Designing an antibody Fv against an AlpA family regulator

A serine in a short loop between two helices offers both its hydroxyl and its backbone for hydrogen bonding. It belongs to our target, an AlpA family transcriptional regulator from Roseobacteraceae, whose site also includes helical surfaces and an acidic tail. All structures and binding outcomes here are computed predictions, with nothing measured in an assay.

Target: MPDVPKLISVKETANLLSVSRATLYRIQKRDPRFPEPLHLSPGCVRWRADQISAYIKVLTPAEKCTEAD

Starting Fv: VH: QVQLVQSGAEVKKPGASVKVSCRASGYTSRIQRFSWVRQAPGQGLEWMGWIPTFIGITDYSQKLQGRVTMTTDTSTNTVYMELRTLQSDDTAVYYCARIKAFLIGLRLILDMDVWGQGTTVTVSS VL: DVVMTQSPLSLPVTLGQPASISCRSSQSLLLSEGNTLLNWFQQGPGQSPRRLIYKASNRASGVPDRFSGSGSGTDFTLKISRVEAEDVGVYYCMQNLLSPRTFGGGTKVEIK

Predicted complex (target, then binder):
């Protein structure tokens, strides 16, 4: 299943956005475009990594994406 | 080419607020991401926060959460940092830095590539 | 928070000689192969910081090749192959992996 979306934790989601967990919750509360979480079981909250990536790209203006200067 | 020019030195009393400005000049895209870092006299650098998204939600250091507000004015390429309820240990040079954003895989990386000249804020009783 | 520890705190050096500055993080800064998120900054006397090294070993634009960074995981080194008078100042490492971003305490390089 090479294209199955990766599921990521709250901590991993915050790290992808380069924010704290507290700031992630503020974004989720304030921005209705933020992807809805998946509740896999009690206490197990995940997001689809592809949805978070798409969200980051919508929030980042088109620009050169490089790993170096 | 990009330069960050900050507002002048401020002297404040405890309990007051200060608002420091930082204006970007030079050829840039419409990227309005900035970070603030401060440096107390004779001490090291302390990250204060940055704006990783265009929705205006800032990632603040936990130490300063509730006392600091960072805002932008995209029409003038200017960012502001307001620190409230000043105490003597807030005496520092305050730097703005432009953030260059890029992706490594799925991860957004925010890198401080250009720094302003600094603004000295002195809080004395 | 990730704790960044630098040594030495003060580094007197002789012009033309090498200098080496150490930085240690309380947890790994490795994101992926070739992507270790450690930056070095230089702050000359009375000046603002300037980025020297990003991703542990990459020189920023305009940084002389006498500066080099190395390390992976938790242990990092900034080297100056031959110290020049303009290299005096305080050098800071910073981890760029996790919020909040944190700096080392600094290493003051002085000409002796």
């Amino acid at each position: 299943m090479p294209d199955v979306p990766k599921l990521i934790s709250v901590k991993e989601t915050a790290n992808l956005l380069s924010v704290s967990r507290a700031t992630l919750y503020r974004i989720q509360k304030r921005d209705p475009r933020f992807p809805e979480p998946l509740h896999l079981s009690p206490g197990c909250v995940r997001w689809r990594a592809d949805q978070i990536s798409a969200y980051i790209k919508v929030l980042t203006p088109a620009e050169k994406c490089t790993e170096a200067d | 080419q990009v330069q960050l020019v900050q507002s002048g030195a401020e002297v404040k009393k405890p309990g007051a607020s200060v608002k420091v400005s930082c204006r970007a000049s030079g050829y840039t895209s419409r990227i309005q991401r900035f970070s603030w870092v401060r440096q107390a006299p004779g001490q090291g650098l302390e990250w204060m926060g940055w704006i990783p998204t265009f929705i205006g939600i800032t990632d603040y250091s936990q130490k300063l959460q509730g006392r600091v507000t960072m805002t932008t004015d995209t029409s003038t390429n200017t960012v502001y940092m307001e620190l409230r309820t000043l105490q003597s240990d807030d005496t520092a040079v305050y730097y703005c830095a432009r953030i260059k954003a890029f992706l490594i895989g799925l991860r957004l990386i925010l890198d401080m590539d250009v720094w302003g000249q600094g603004t000295t804020v002195t809080v004395s009783s | 928070d990730v704790v960044m520890t630098q040594s030495p705190l003060s580094l007197p050096v002789t012009l033309g000689q090498p200098a080496s500055i150490s930085c240690r993080s309380s947890q790994s800064l490795l994101l992926s192969e070739g992507n270790t998120l450690l930056n070095w900054f230089q702050q000359g006397p009375g000046q603002s910081p300037r980025r020297l090294i990003y991703k542990a070993s990459n020189r920023a634009s305009g940084v002389p090749d006498r500066f080099s960074g190395s390390g992976s995981g938790t242990d990092f080194t900034l080297k100056i192959s031959r110290v020049e008078a303009e290299d005096v100042g305080v050098y800071y490492c910073m981890q760029n992996l996790l919020s909040p971003r944190t700096f080392g305490g600094g290493t003051k390089v002085e000409i002796k």

Numbering runs sequentially along each chain. Binder residues are marked VH or VL, and unmarked residues, like that serine, S20, belong to the target. The starting Fv is our first running best.

1. Problem: VH R33 in CDR-H1 forms a salt bridge with E63, and VH A101 in CDR-H3 grazes K64. What do VH R33Y and VH A101S do? Solution: Predicted binding is essentially unchanged, so neither is kept. The tyrosine packs against L59 and T60 and hydrogen-bonds to the L59 backbone, perhaps offsetting the lost bridge. The serine brushes T60 and C65.

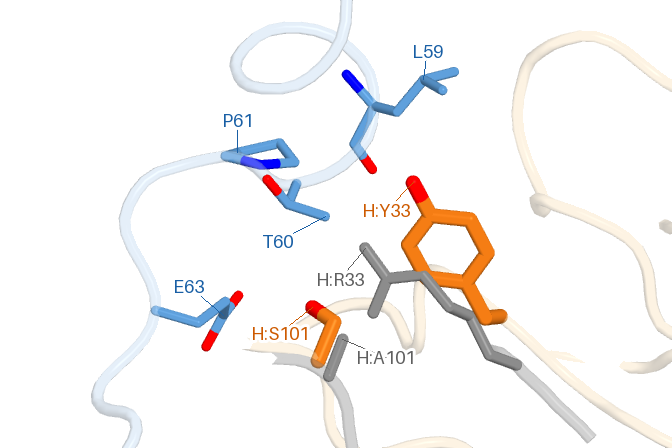
VH R33Y and VH A101S near L59, T60 and E63, with old side chains gray, new ones orange and target residues blue. These views use one predicted model apiece and draw its polar contacts as dashes; some don't hold up in repeat predictions, and the text doesn't count them.

2. Problem: VH D59 in CDR-H2 hydrogen-bonds to S20 and T23 and rests against V19, while VL L98 grazes N15. How do VH D59N and VL L98M fare? Solution: The variant is predicted to bind more weakly and has no reliable pose. Asparagine keeps the shape but drops the charge, which may matter, though the methionine could also be responsible.

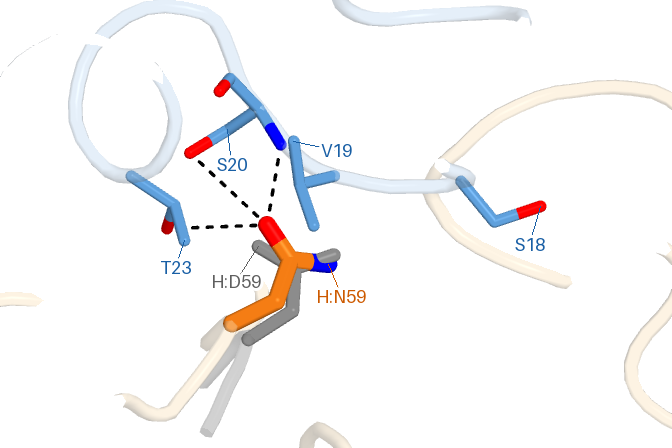
VH D59N beside S18, V19, S20 and T23.

3. Problem: VH R33 pairs with E63, and VL S61 lightly touches D69. What follows from VH R33A with VL S61A? Solution: The prediction is about level, and the running best stays. VH A33 makes no lasting contact and VL A61 still grazes D69, suggesting that the salt bridge contributes little.

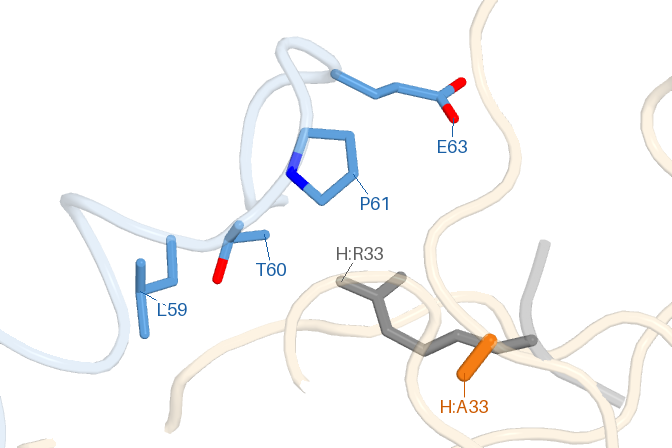
VH R33A near L59, T60, P61 and E63.

4. Problem: VH D59 bonds to S20 and T23, whereas VL K55 in CDR-L2 has no steady partner. What about VH D59T with VL K55Y? Solution: This variant comes out behind in the prediction, with no dependable pose. Threonine's branched side chain may not reproduce the carboxylate's hydrogen bonds, but the tyrosine's share is unknown.

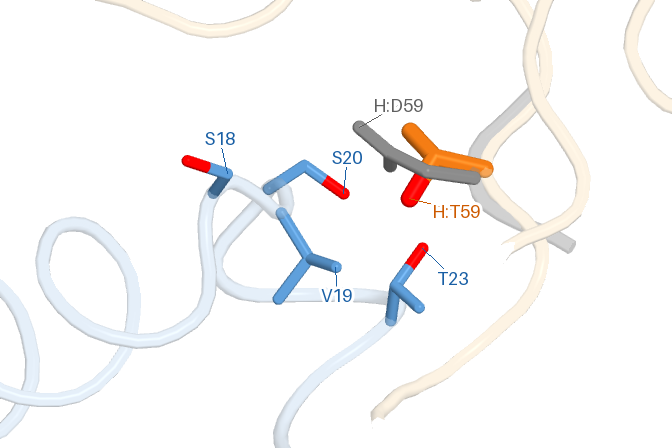
VH D59T laid onto the earlier pose, by S18, V19, S20 and T23.

5. Problem: VH I31 in CDR-H1 makes no steady contact, and VH D59 holds S20 and T23. What happens with VH I31W and VH D59N? Solution: Predicted binding is reduced and the pose is uncertain. A second setback with this asparagine, beside a different partner, casts suspicion on losing the aspartate.

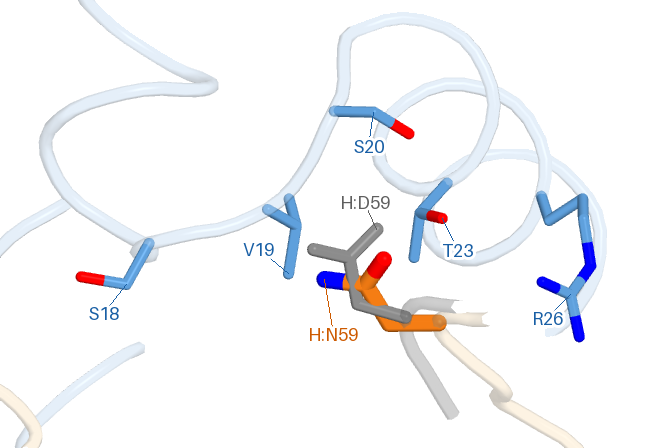
VH D59N laid onto the earlier pose, near S20, T23 and R26.

6. Problem: VH R107 in CDR-H3 lies against N15 and L16, bonding to the N15 backbone. What if VH R107Y joins VH D59Q at the S20 and T23 contact? Solution: The pair is expected to hurt, and no convincing pose emerges. Glutamine may be too long for the aspartate's place, but two contact points change at once.

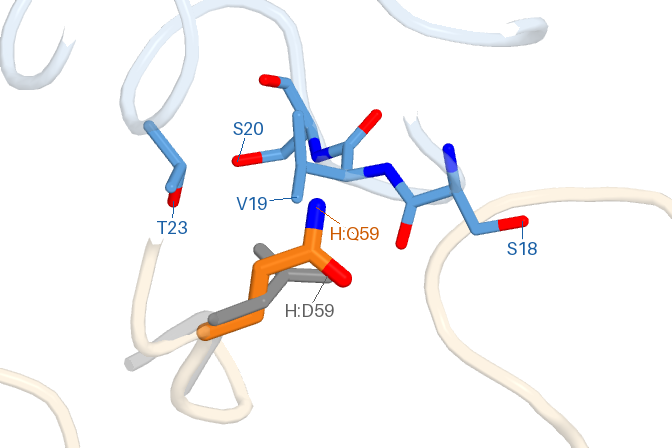
VH D59Q laid onto the earlier pose, by S18, V19, S20 and T23.

7. Problem: VH I57 in CDR-H2 packs against R26, I27 and R30, while VH I31 has no stable partner. How do VH I31Y and VH I57H compare? Solution: The variant is a poorer predicted binder, without a trustworthy pose. Polar histidine may suit that helix face less than isoleucine does, or the new tyrosine may be too bulky.

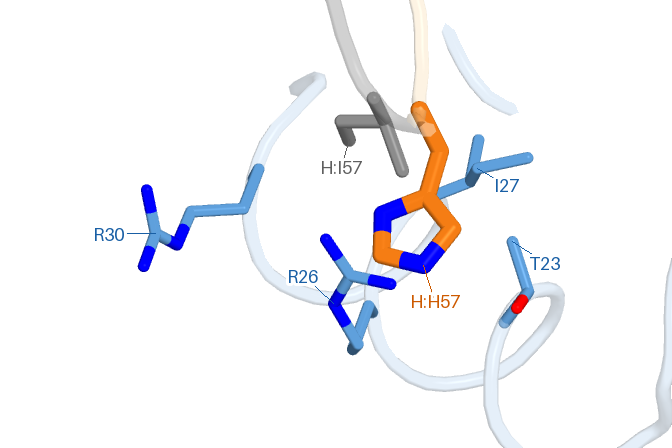
VH I57H laid onto the earlier pose, against T23, R26, I27 and R30.

8. Problem: VH F54 in CDR-H2 rests on L59, and VH I31 lacks a steady contact. What do VH I31T and VH F54D bring? Solution: Predicted binding is improved, and both enter the running best. The aspartate forms a salt bridge with target R33, which may outweigh the like charge of nearby D31. The threonine grazes P61, and VH T53 replaces VH I55 against I27.

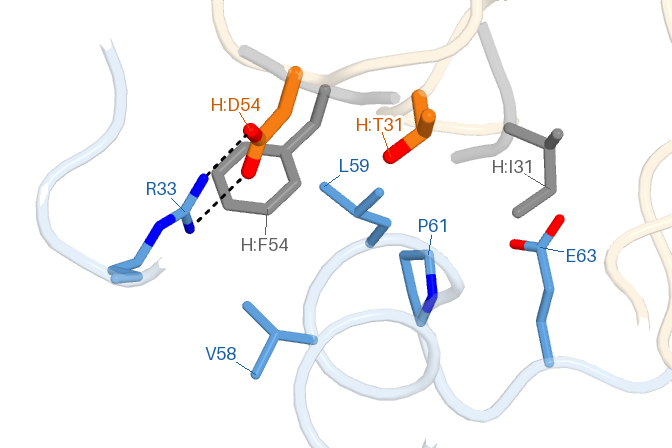
VH F54D and VH I31T near target R33, L59 and P61.

9. Problem: VH R33 now bonds to the L59 backbone, the VH T58 backbone bonds to R26, and VH D111 in CDR-H3 has no steady contact. What of VH R33Y, VH T58G and VH D111R together? Solution: The variant is predicted to bind far more tightly, and all three are carried forward. The tyrosine and glycine preserve the old bonds. The arginine bonds to the E67 backbone, VH K100 reaches the A68 backbone, and VH I55 regains I27. A positive charge plausibly suits the acidic tail, though no mutation is isolated.

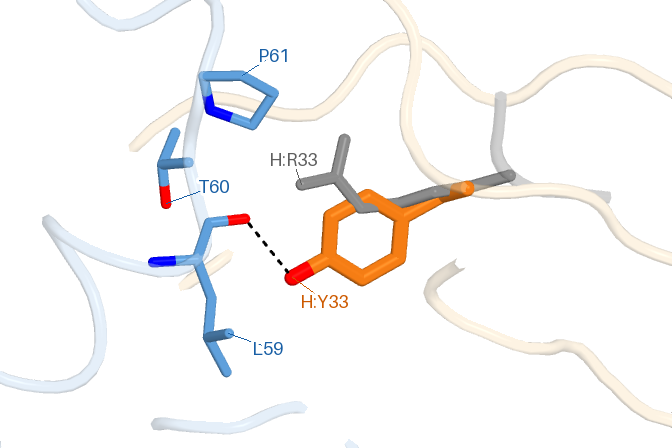
VH R33Y beside L59, T60 and P61.

10. Problem: VH I55 packs against I27, and VH F102 in CDR-H3 against E67. Where do VH I55L and VH F102Y leave us? Solution: Predicted binding holds about steady, so neither is adopted. The leucine adds D31 and L59, the tyrosine adds C65 and T66, and VH R111 pairs with D69. Extra contacts need not improve a prediction.

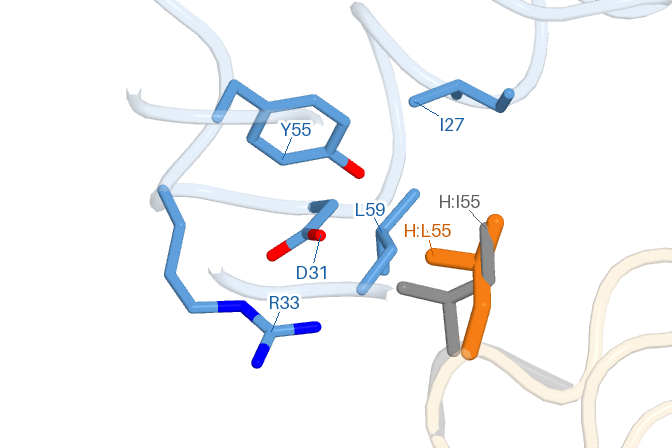
VH I55L among I27, D31, Y55 and L59.

11. Problem: VH D59 still bonds to S20 and T23, and VH R107 lies on N15 and L16. What results from VH D59Y with VH R107V? Solution: Predicted binding is sharply reduced, and the pose is unresolved. A ring may crowd the aspartate's compact polar site, while valine lacks arginine's reach.

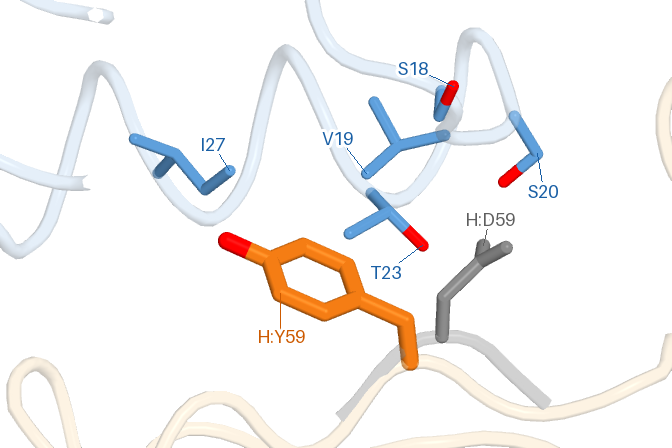
VH D59Y laid onto the earlier pose, near V19, S20, T23 and I27.

12. Problem: VH D54 pairs with target R33 and touches L59, while VH F102 rests on E67. How do VH D54L and VH F102Y perform? Solution: They come out ahead in the prediction and join the running best. The leucine packs on L59 and bonds to target R33 through its own backbone, and the tyrosine stays on E67. VH T31 gains L59 and P61, and VL Y54 gains E67. Closer packing around L59 may repay the lost salt bridge, though the credit cannot be divided.

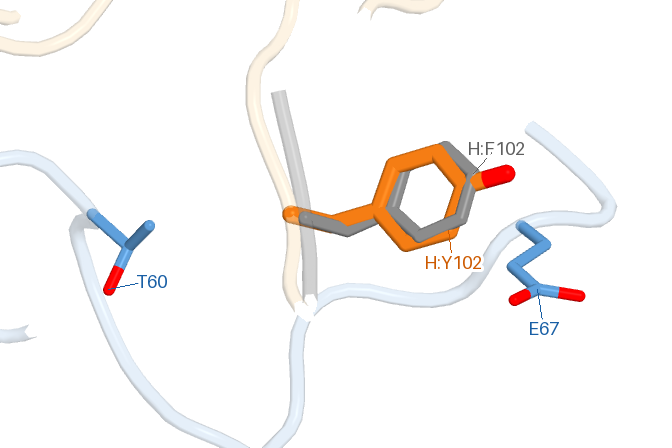
VH F102Y beside T60 and E67.

13. Problem: Framework residue VL Y54 lies against E67 and A68, and VL R101 in CDR-L3 hydrogen-bonds to S18. What do VL Y54I and VL R101H change? Solution: The variant is predicted to bind more weakly. The isoleucine touches D69 instead, the histidine only skims S18, and VL S99 loses its bond to the S20 backbone. Both replacements may be too short to keep the original contacts.

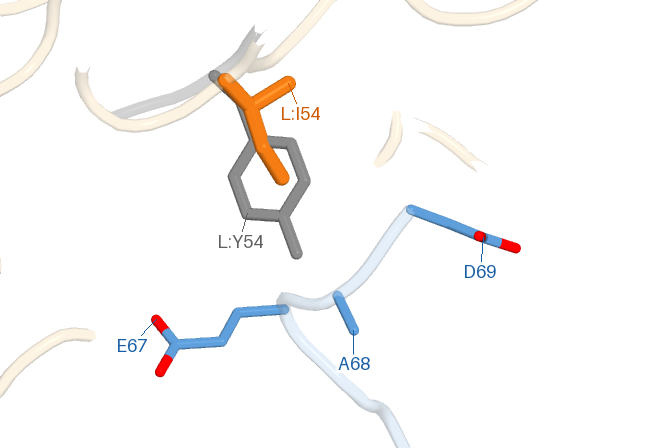
VL Y54I near E67, A68 and D69.

14. Problem: VH I55 packs against I27, Y55 and L59, while VH D59 and VL S99 both touch V19 and bond to S20. What about VH I55P, VH D59N and VL S99F? Solution: The trio is expected to hurt greatly. The asparagine keeps the aspartate's contacts, but the proline trades its hydrophobic partners for D31, and the phenylalanine touches V19 and S20 without the hydrogen bond. VH L54 also leaves L59. These losses, or the missing charge, could explain the drop.

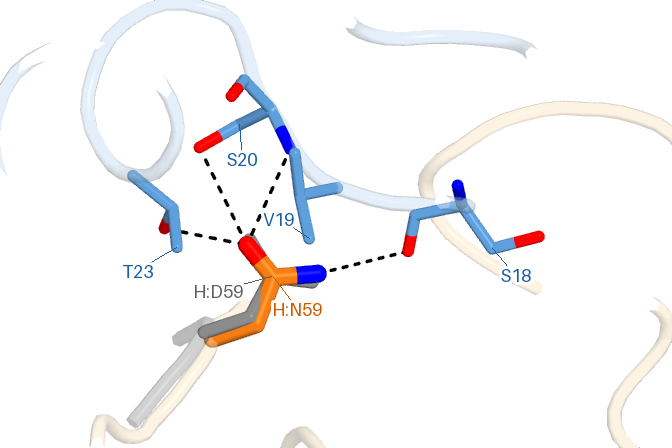
VH D59N beside S18, V19, S20 and T23.

15. Problem: In CDR-H3, VH Y102 rests on E67 and VH L110 on S18. How does the Fv take VH Y102R with VH L110Y? Solution: It is a much poorer predicted binder, with no reliable pose. Arginine would seem to complement the tail, so crowding near S18 is one possibility, but there are no contacts to check.

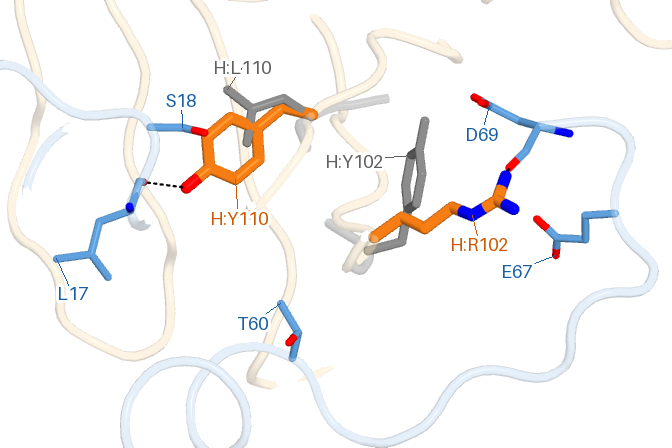
VH Y102R and VH L110Y laid onto the earlier pose, near S18, E67 and D69.

16. Problem: VH Y33 packs on L59 and bonds to its backbone, while VL R101 bonds to S18. What do VH Y33V and VL R101N do? Solution: The variant falls far behind in the prediction. Neither new residue keeps a steady contact, VH T31 and VH L54 lose L59, and VL S99 loses its S20 bond. Shortening both side chains probably loosens two patches at once.

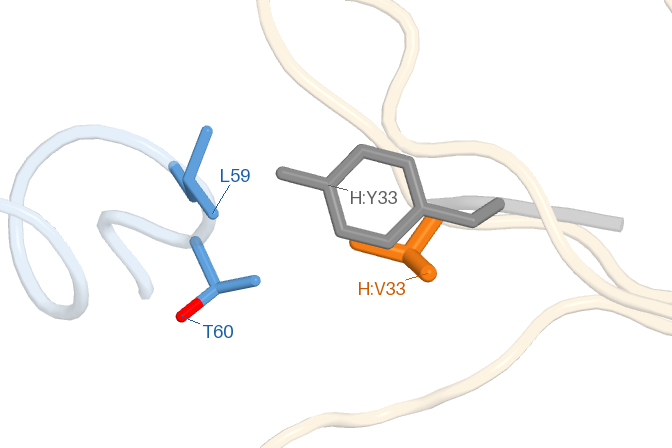
VH Y33V near L59 and T60.

17. Problem: VH Y102 touches E67, and VH R107 touches N15 and L16. What follows VH Y102N with VH R107H? Solution: Predicted binding is roughly unchanged, and the running best stands. The pose differs, however, with the asparagine grazing L17 and S18 and the histidine on P61. The tie therefore says little about what the original pose tolerates.

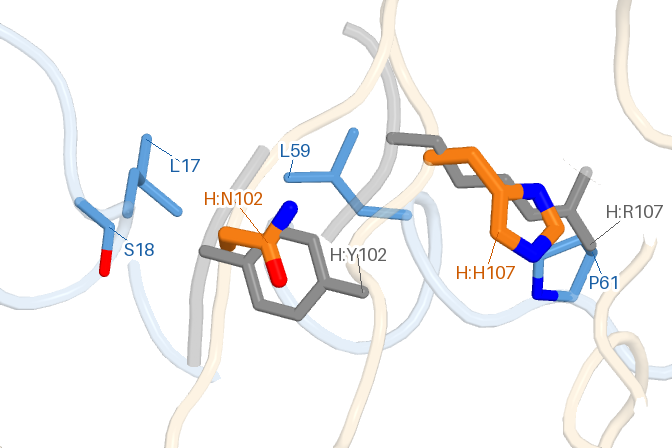
VH Y102N and VH R107H near L17, S18 and P61, with the old binder laid onto the new pose.

18. Problem: VH Y33 packs on and bonds to L59, and VH I104 brushes E67. How do VH Y33W and VH I104L fare? Solution: The prediction is about even, so neither is kept. Tryptophan retains both L59 interactions, and leucine still brushes E67. New contacts with T66 and K57 may balance those lost elsewhere with L59 and V19.

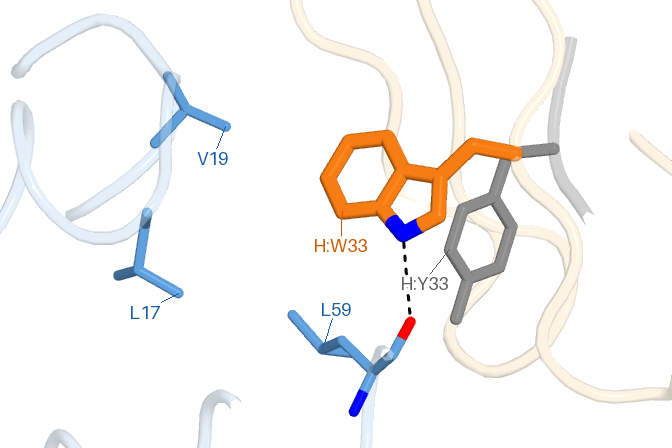
VH Y33W near L17, V19 and L59.

The overall best is variant 12, carrying VH I31T, VH R33Y, VH F54L, VH T58G, VH F102Y and VH D111R. It is predicted to bind far more tightly than the start, with moderate confidence in the modelled interface.

Final Fv: VH: QVQLVQSGAEVKKPGASVKVSCRASGYTSRTQYFSWVRQAPGQGLEWMGWIPTLIGIGDYSQKLQGRVTMTTDTSTNTVYMELRTLQSDDTAVYYCARIKAYLIGLRLILRMDVWGQGTTVTVSS VL: DVVMTQSPLSLPVTLGQPASISCRSSQSLLLSEGNTLLNWFQQGPGQSPRRLIYKASNRASGVPDRFSGSGSGTDFTLKISRVEAEDVGVYYCMQNLLSPRTFGGGTKVEIK

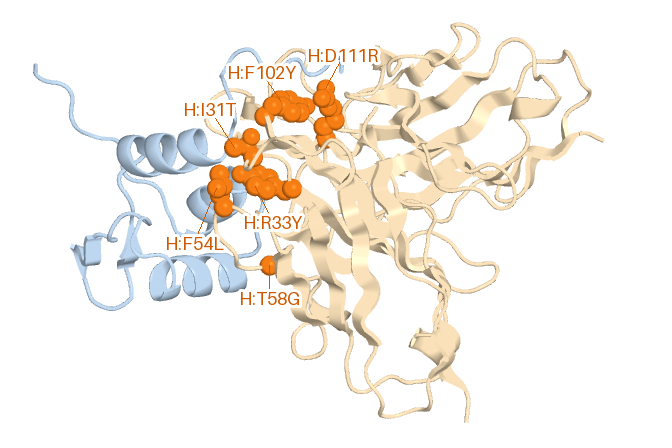
The final complex, with the target pale blue, the binder pale orange and side chains that differ from the start as orange spheres.

What does this target want? Since mutations always came in groups, each preference is an inference. Around S18, S20 and T23, the predictions favor hydrogen bonding from VH D59, VH W50, VL S99 and VL R101. On the helices, they favor aliphatic side chains at VH 54, 55 and 57 against L59 and I27, supported by a small threonine at VH 31 and a hydrogen-bonding aromatic at VH 33. CDR-H3 leucines cover L16, L17 and S18. Along the acidic tail, they favor aromatic packing from VH Y102 and VL Y54, with positive charge at VH 111 and VL 55.

The predictions argue most consistently against replacing VH D59 or shortening VL R101. Proline at VH 55, histidine at VH 57 and bulky rings at VH 31, VH 110 or VL 99 appear only in variants with weaker predicted binding, and so also deserve caution.